# Reshaping a nanobody against a carrier domain-containing protein

Our target is a carrier domain-containing protein.

Target sequence: MTALDMIREDLRTLLHDKGAQTGEINADTPLLNGPYDIDSLDLATLVVTLEEKTGLTPFANGFVLFHTAGELAALFGG

Starting nanobody, numbered sequentially along the chain, as is the target: QVQLVESGGGLVQAGGSLRLSCAASGRTSSIDVMGWFRQAPGKEREIVGAIGLGDGRTYYADSVRGRVTISRDYAQNTVYLQMNSLKPEDTAVYYCAAFEIRVDGDEDTVGLKRYWGQGTQVTVSS

Everything we say here about structures and binding is drawn from computational prediction, not measurement.

## Round 1: R102I, G111D, K113N, R114L

These swaps, all in the binder's CDR3 loop, are predicted to impair binding. Ile102 and Asn113 keep their predecessors' packing around target Phe63, and Asp111 adds a hydrogen bond to the backbone of target Val64. But Leu114 cannot make the salt bridge that arginine formed with target Glu51. That loss may matter, as may placing a charged aspartate against hydrophobic side chains. The starting design remains our reference, the best so far.

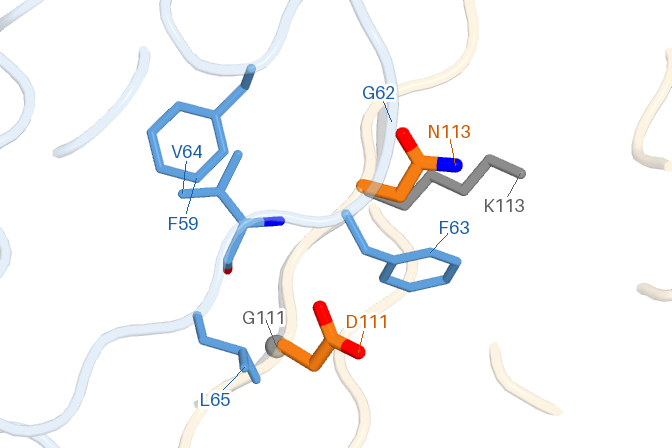
K113N and G111D near target Phe63, Val64 and Leu65, with old side chains gray, new ones orange and target residues blue. Dashes in these pictures mark polar contacts in a single prediction; a bond that most other predictions lack is treated as absent in the text.

## Round 2: R102S, V110I

With this CDR3 pair, the modelled interaction gets stronger. Ser102 largely lets go of target Phe63. Ile110 keeps valine's backbone hydrogen bond with target Phe66 and its packing against Leu32, Leu43 and Phe66, while also reaching Leu31. An extra carbon plausibly fills this hydrophobic patch better, although the serine may contribute too. Both swaps enter the reference.

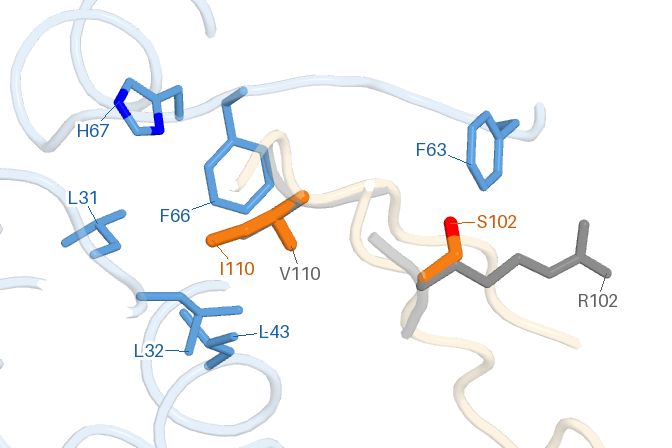
V110I and R102S with target Leu31, Leu32, Leu43, Phe63 and Phe66.

## Round 3: V33I, F99V

The prediction is essentially unchanged. In CDR1, Ile33 covers target Ser40, Leu41 and Ala44 just as valine did. In CDR3, shrinking Phe99 to valine keeps target Ala44 but gives up Val48. Framework contacts shift as well, with new packing by binder Arg45 on target Glu52 perhaps compensating. We keep the reference.

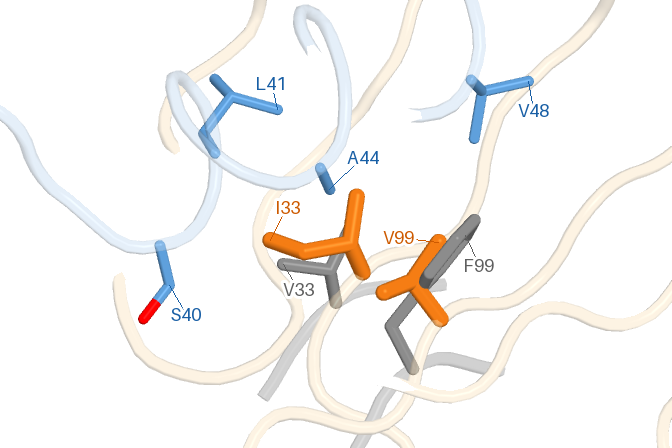
V33I and F99V beside target Ser40, Leu41, Ala44 and Val48.

## Round 4: V33I, R57P, I110V, L112R

This variant falls far behind in the prediction. It has no reliable pose, so we can only consider what the reference had. There, Arg57 in CDR2 forms salt bridges with target Asp39 and Asp42, which proline cannot do. Leu112 in CDR3 lies against target Val47 and Phe59, an unpromising place for arginine's charge. Either could be the trouble, and the subtler changes at 33 and 110 cannot be judged separately.

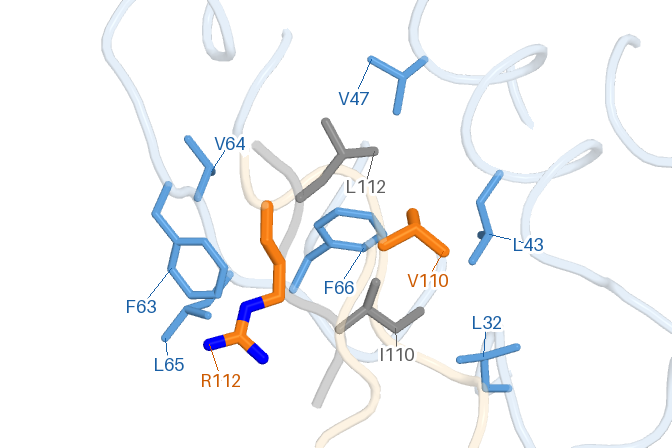
I110V and L112R laid onto the reference pose, near target Leu32, Leu43, Val47 and Phe66.

## Round 5: T58L, L112V

Here the swaps are expected to hurt. Position 58 in CDR2 only grazes target Leu41 with either side chain. Val112 preserves the backbone hydrogen bond with target Val64 and the packing on Phe59, but exchanges Val47 for Phe66. Framework Ile47 on the binder also loses its hold on target Val48 and Glu52. The shorter valine may fill leucine's space less well.

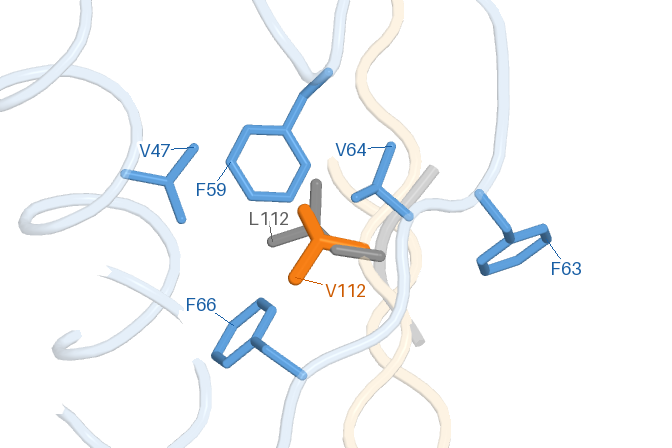
L112V among target Val47, Phe59, Val64 and Phe66.

## Round 6: G52E, L112V

The modelled interaction gets much weaker. Val112 behaves as in the previous round, which directs suspicion toward CDR2. Binder Gly52 hardly met target Leu41; the glutamate now presses against it, and binder Arg57 loses its salt bridge to target Asp42. Added bulk and negative charge near an acidic patch probably disturb that pairing.

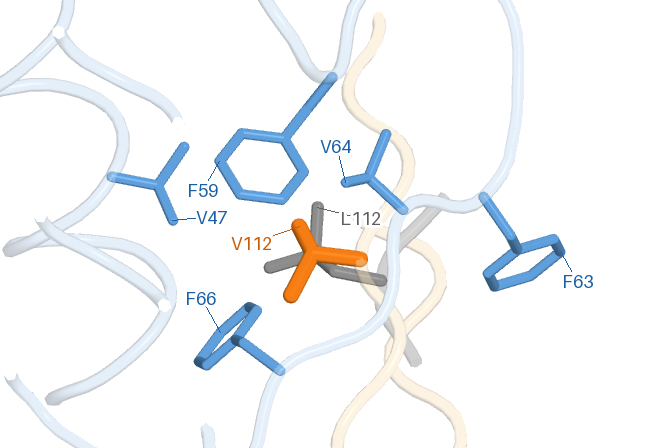
L112V with target Val47, Phe59, Phe63 and Phe66.

## Round 7: A50Y, R57W

This CDR2 pair is predicted to impair binding severely. Where alanine scarcely reached the target, Tyr50 packs against Leu41 and Thr45 and hydrogen-bonds to both. Trp57 still contacts target Leu41, but the salt bridges to Asp39 and Asp42 disappear. New contacts apparently cannot make up for the missing charge, though the tyrosine may also crowd the site.

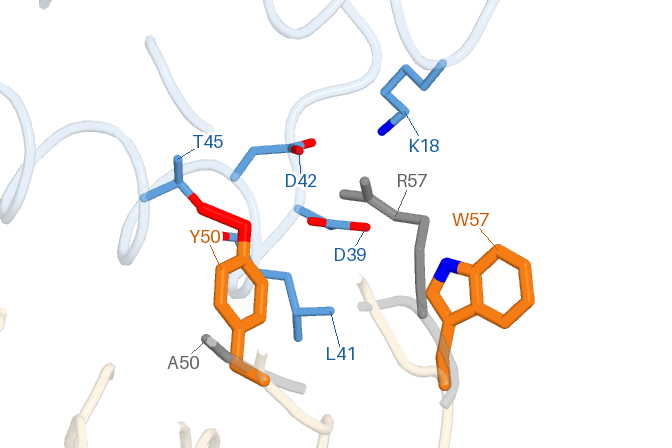
R57W and A50Y facing target Asp39, Leu41, Asp42 and Thr45.

## Round 8: D32A, E100D, V103Y, D108G

Together, these come out ahead in the prediction. In CDR3, Tyr103 extends valine's contact with target Leu32 to Asn33, and Asp100 settles against target Phe63, where glutamate had no stable contact. Gly108 surrenders aspartate's hydrogen bonds to target Asn33 and His67. In CDR1, position 32 stays marginal beside target Ser40. The broader tyrosine may help, as may shedding negative charge against an acidic target. All four swaps join the reference.

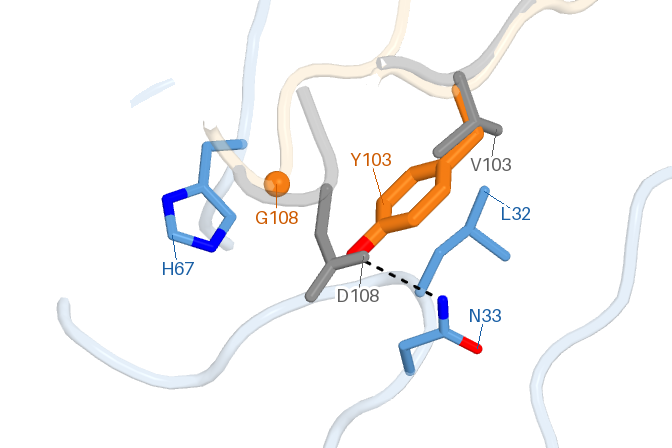
D108G and V103Y near target Leu32, Asn33 and His67.

## Round 9: R57Q, T58Y, I101V, Y103W

We now get a design predicted to bind far more weakly. In CDR3, Val101 retains the contact with target Ser40, and Trp103 those with Leu32 and Asn33. Tyr58 remains peripheral. The conspicuous change is at binder position 57, where neutral glutamine only brushes target Asp39 and Leu41. The lost salt bridges are the likeliest cause.

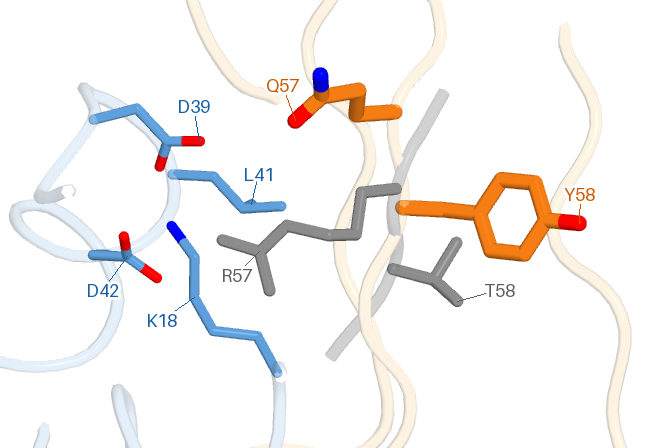
R57Q and T58Y beside target Lys18, Asp39, Leu41 and Asp42.

## Round 10: Y59L, D100Y, Y103L, E107R

Predicted binding holds about level. Leu59 in CDR2 keeps target Leu41 but loses Thr45, and Leu103 keeps target Leu32 but loses Asn33. Tyr100 contacts target Phe63 as aspartate did, while the charge reversal at 107 happens at the fringe, near target His67. Binder Arg45 gains a salt bridge to target Glu52, possibly offsetting the losses. The reference stands.

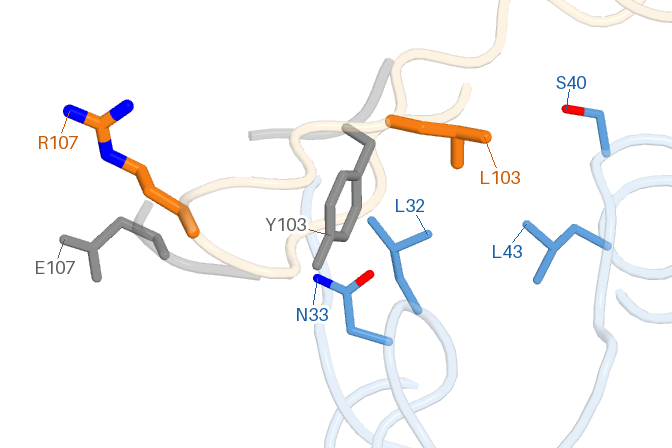
Y103L and E107R with target Leu32, Asn33, Ser40 and Leu43.

## Round 11: R57Q, Y103L, T109I, L112M

This combination comes out behind in the prediction. CDR3 actually gains packing: Met112 adds target Leu43 and Val47, and Ile109 adds His67 to threonine's contact with Leu65. Leu103 again gives up target Asn33, and Gln57 again lacks the salt bridges. The extra packing may explain why the drop is smaller than in round 9, but the other swaps differ too.

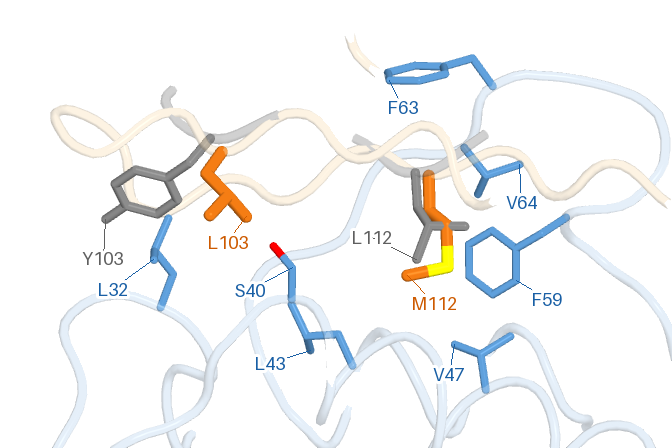
L112M and Y103L among target Leu32, Leu43, Val47 and Phe59.

## Round 12: V33I, R57T

A large loss of binding is predicted. Ile33 keeps target Ser40 and Leu41 but slips off Ala44. Thr57, short and uncharged, makes no lasting contact where arginine engaged target Asp39, Asp42 and Leu41. V33I was part of a neutral pair in round 3, so removing the arginine is the stronger suspect.

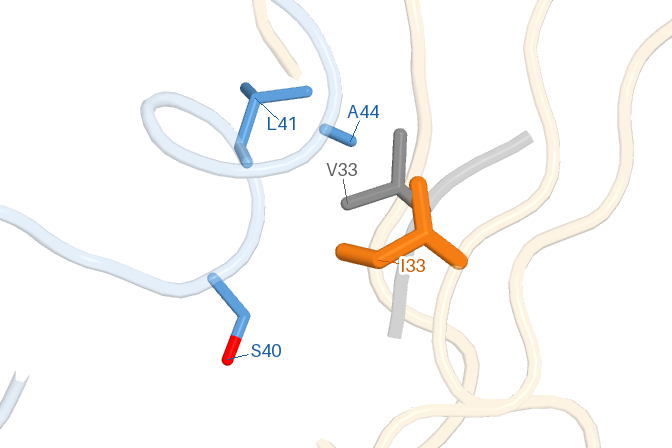
V33I against target Ser40, Leu41 and Ala44.

## Round 13: Y103T, L112K

These CDR3 swaps are expected to hurt badly, and the model finds no dependable pose. In the reference, Tyr103 covers target Leu32 and Asn33, while Leu112 nestles against target Phe59 and Phe66. Threonine offers less surface, and lysine brings a charge to an aromatic patch. The parallel with round 4 suggests that position 112 tolerates positive charge poorly.

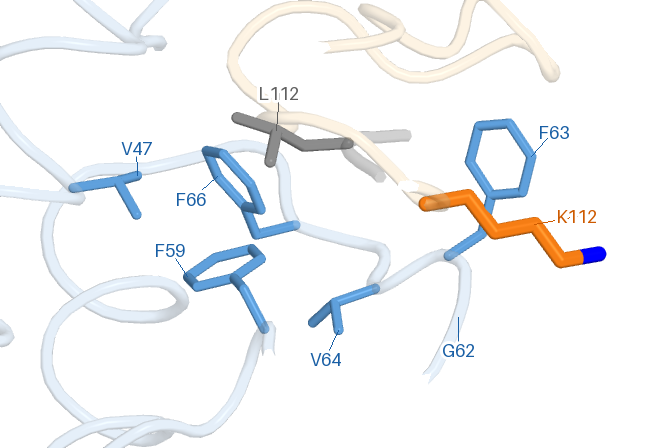
L112K laid onto the reference pose, near target Val47, Phe59 and Phe66.

## Round 14: Y59M, S102D, G111S, R114T

This set is predicted to improve binding. Thr114 gives up the salt bridge with target Glu51 and instead hydrogen-bonds to the backbone of Phe59, through both its main chain and its side chain. Next door, binder Lys113 gains a hydrogen bond to the backbone of target Ala60. Met59 keeps target Leu41 but releases Thr45, Asp102 has no persistent contact, and Ser111 remains as marginal as glycine.

Better anchoring of this end of CDR3 is a plausible explanation, and the Glu51 salt bridge looks dispensable after all. We carry all four swaps into the reference.

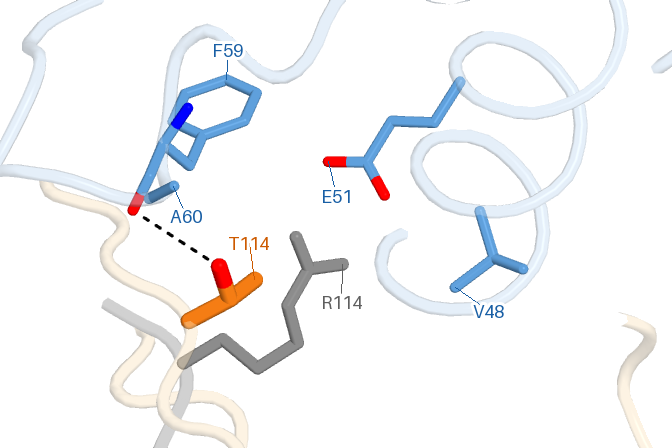
R114T beside target Glu51, Phe59 and Ala60.

## Round 15: V33I, F99V

On the present reference, this pair makes the modelled interaction much weaker. Val99 loses target Val48, as in round 3, and Ile33 now loses target Ser40. Binder Ile47 already stopped packing against target Val48 in round 14, so Phe99 may have become harder to spare. Swaps that are neutral in one design can be costly in another.

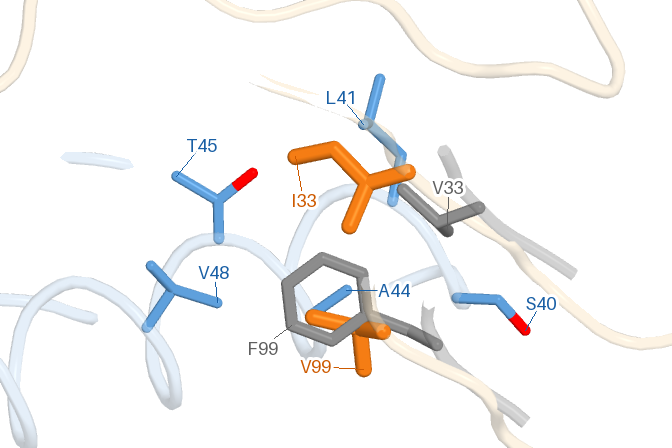
V33I and F99V with target Ser40, Leu41, Ala44 and Val48.

## Round 16: D100R, I110V

The variant is predicted to bind much more weakly. Arg100 still contacts target Phe63, and Val110 has the same partners as isoleucine: target Leu32, Leu43 and Phe66. Binder Thr114 loses its side-chain hydrogen bond to target Phe59. A preference for isoleucine would fit round 2, but the contacts do not account for so large a drop.

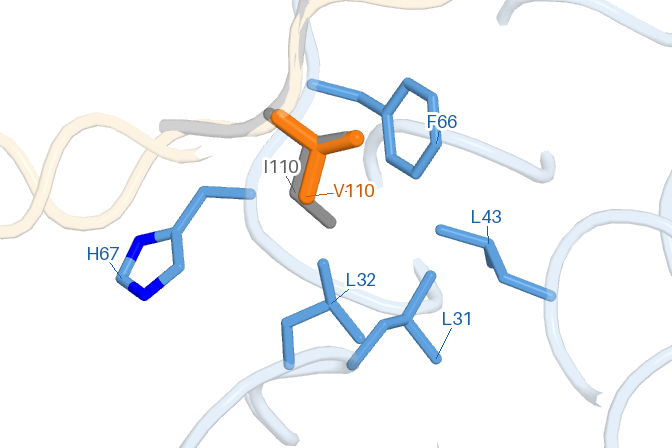
I110V among target Leu31, Leu32, Leu43 and Phe66.

## Round 17: D55S, F99W, S111G, K113Q

These swaps leave the prediction about where it was. Ser55 in CDR2 removes a negative charge close to target Asp39, and Trp99 covers target Ala44 and Val48 as phenylalanine did. Gln113 shifts lysine's hydrogen bond from the backbone of target Ala60 to that of Phe63. Gly111 stays marginal, while binder Thr114 loses its side-chain hydrogen bond. Small gains and losses may cancel, and the reference stays.

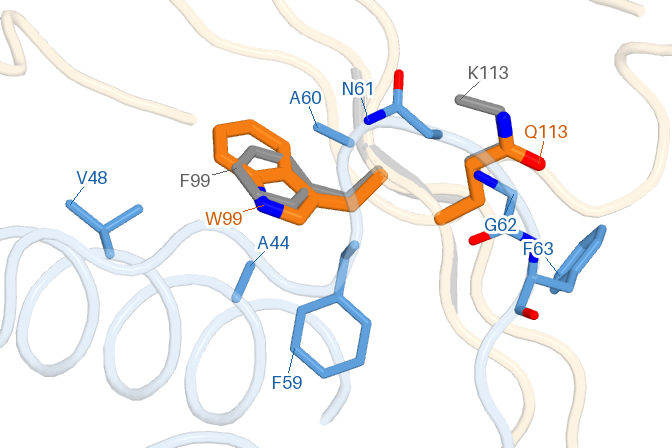
K113Q and F99W near target Ala44, Val48, Ala60 and Phe63.

## Round 18: I51V, T58P, L112I, T114E

This set is expected to hurt. Positions 51 and 58 in CDR2 have little target contact before or after, though binder Arg57 loses its packing on target Leu41. Ile112 keeps leucine's partners. Glu114 retains the main-chain bond with target Phe59, but replaces threonine's hydroxyl with a negative charge near target Glu51. Repulsion there is a reasonable suspect, as is proline reshaping CDR2.

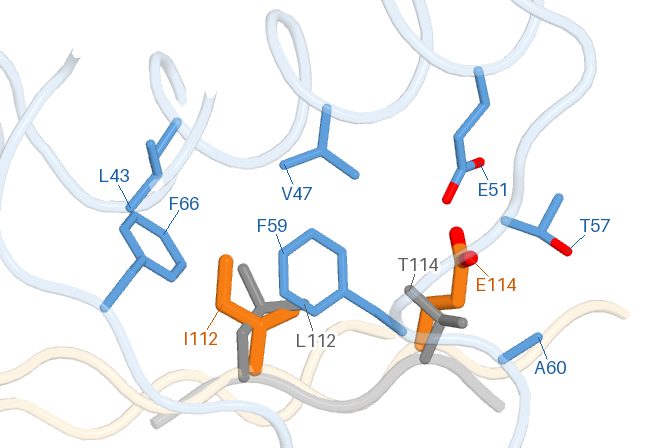
L112I and T114E near target Leu43, Glu51, Phe59 and Phe66.

## What this target wants from a binder

The best design is the round 14 reference, which has a confidently modelled interface and is predicted to bind far more tightly than the start. It carries D32A, Y59M, E100D, R102D, V103Y, D108G, V110I, G111S and R114T.

Final sequence: QVQLVESGGGLVQAGGSLRLSCAASGRTSSIAVMGWFRQAPGKEREIVGAIGLGDGRTMYADSVRGRVTISRDYAQNTVYLQMNSLKPEDTAVYYCAAFDIDYDGDEGTISLKTYWGQGTQVTVSS

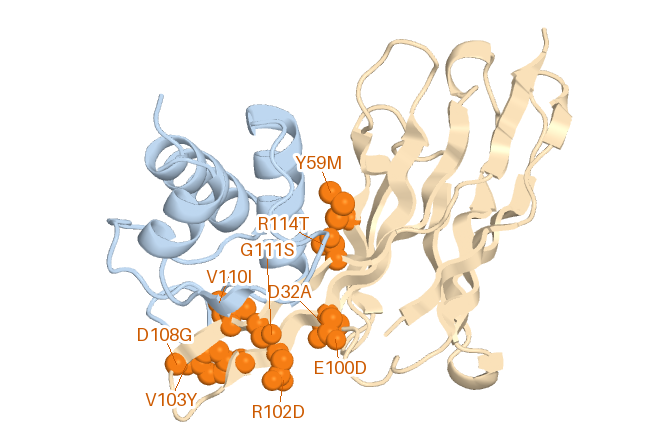
The whole final complex, with the target pale blue, the binder pale orange and side chains that differ from the start as orange spheres.

Because swaps always came in groups, the role of each position is an inference. The predictions favor arginine at binder position 57, paired with target Asp39 and Asp42; every variant lacking it falls behind. They also favor hydrophobic anchors in CDR3: Ile110 against target Leu32, Leu43 and Phe66, and Leu112 against Leu43, Phe59 and Phe66. The backbones of these anchors hydrogen-bond with target Phe66 and Val64, respectively.

Around that core, the models prefer an aromatic residue at 99 over target Ala44 and Val48, valine at 33 against target Ser40, Leu41 and Ala44, and threonine at 114 bonding to the backbone of target Phe59. Position 103 seems to suit tyrosine or leucine against target Leu32.

The predictions argue against positive charge at 112, glutamate at 52 or 114, and shrinking the side chains at 99, 110 or 112. Above all, they favor keeping the salt bridges and hydrophobic anchors intact, since extra contacts elsewhere do not make up for their loss in these models.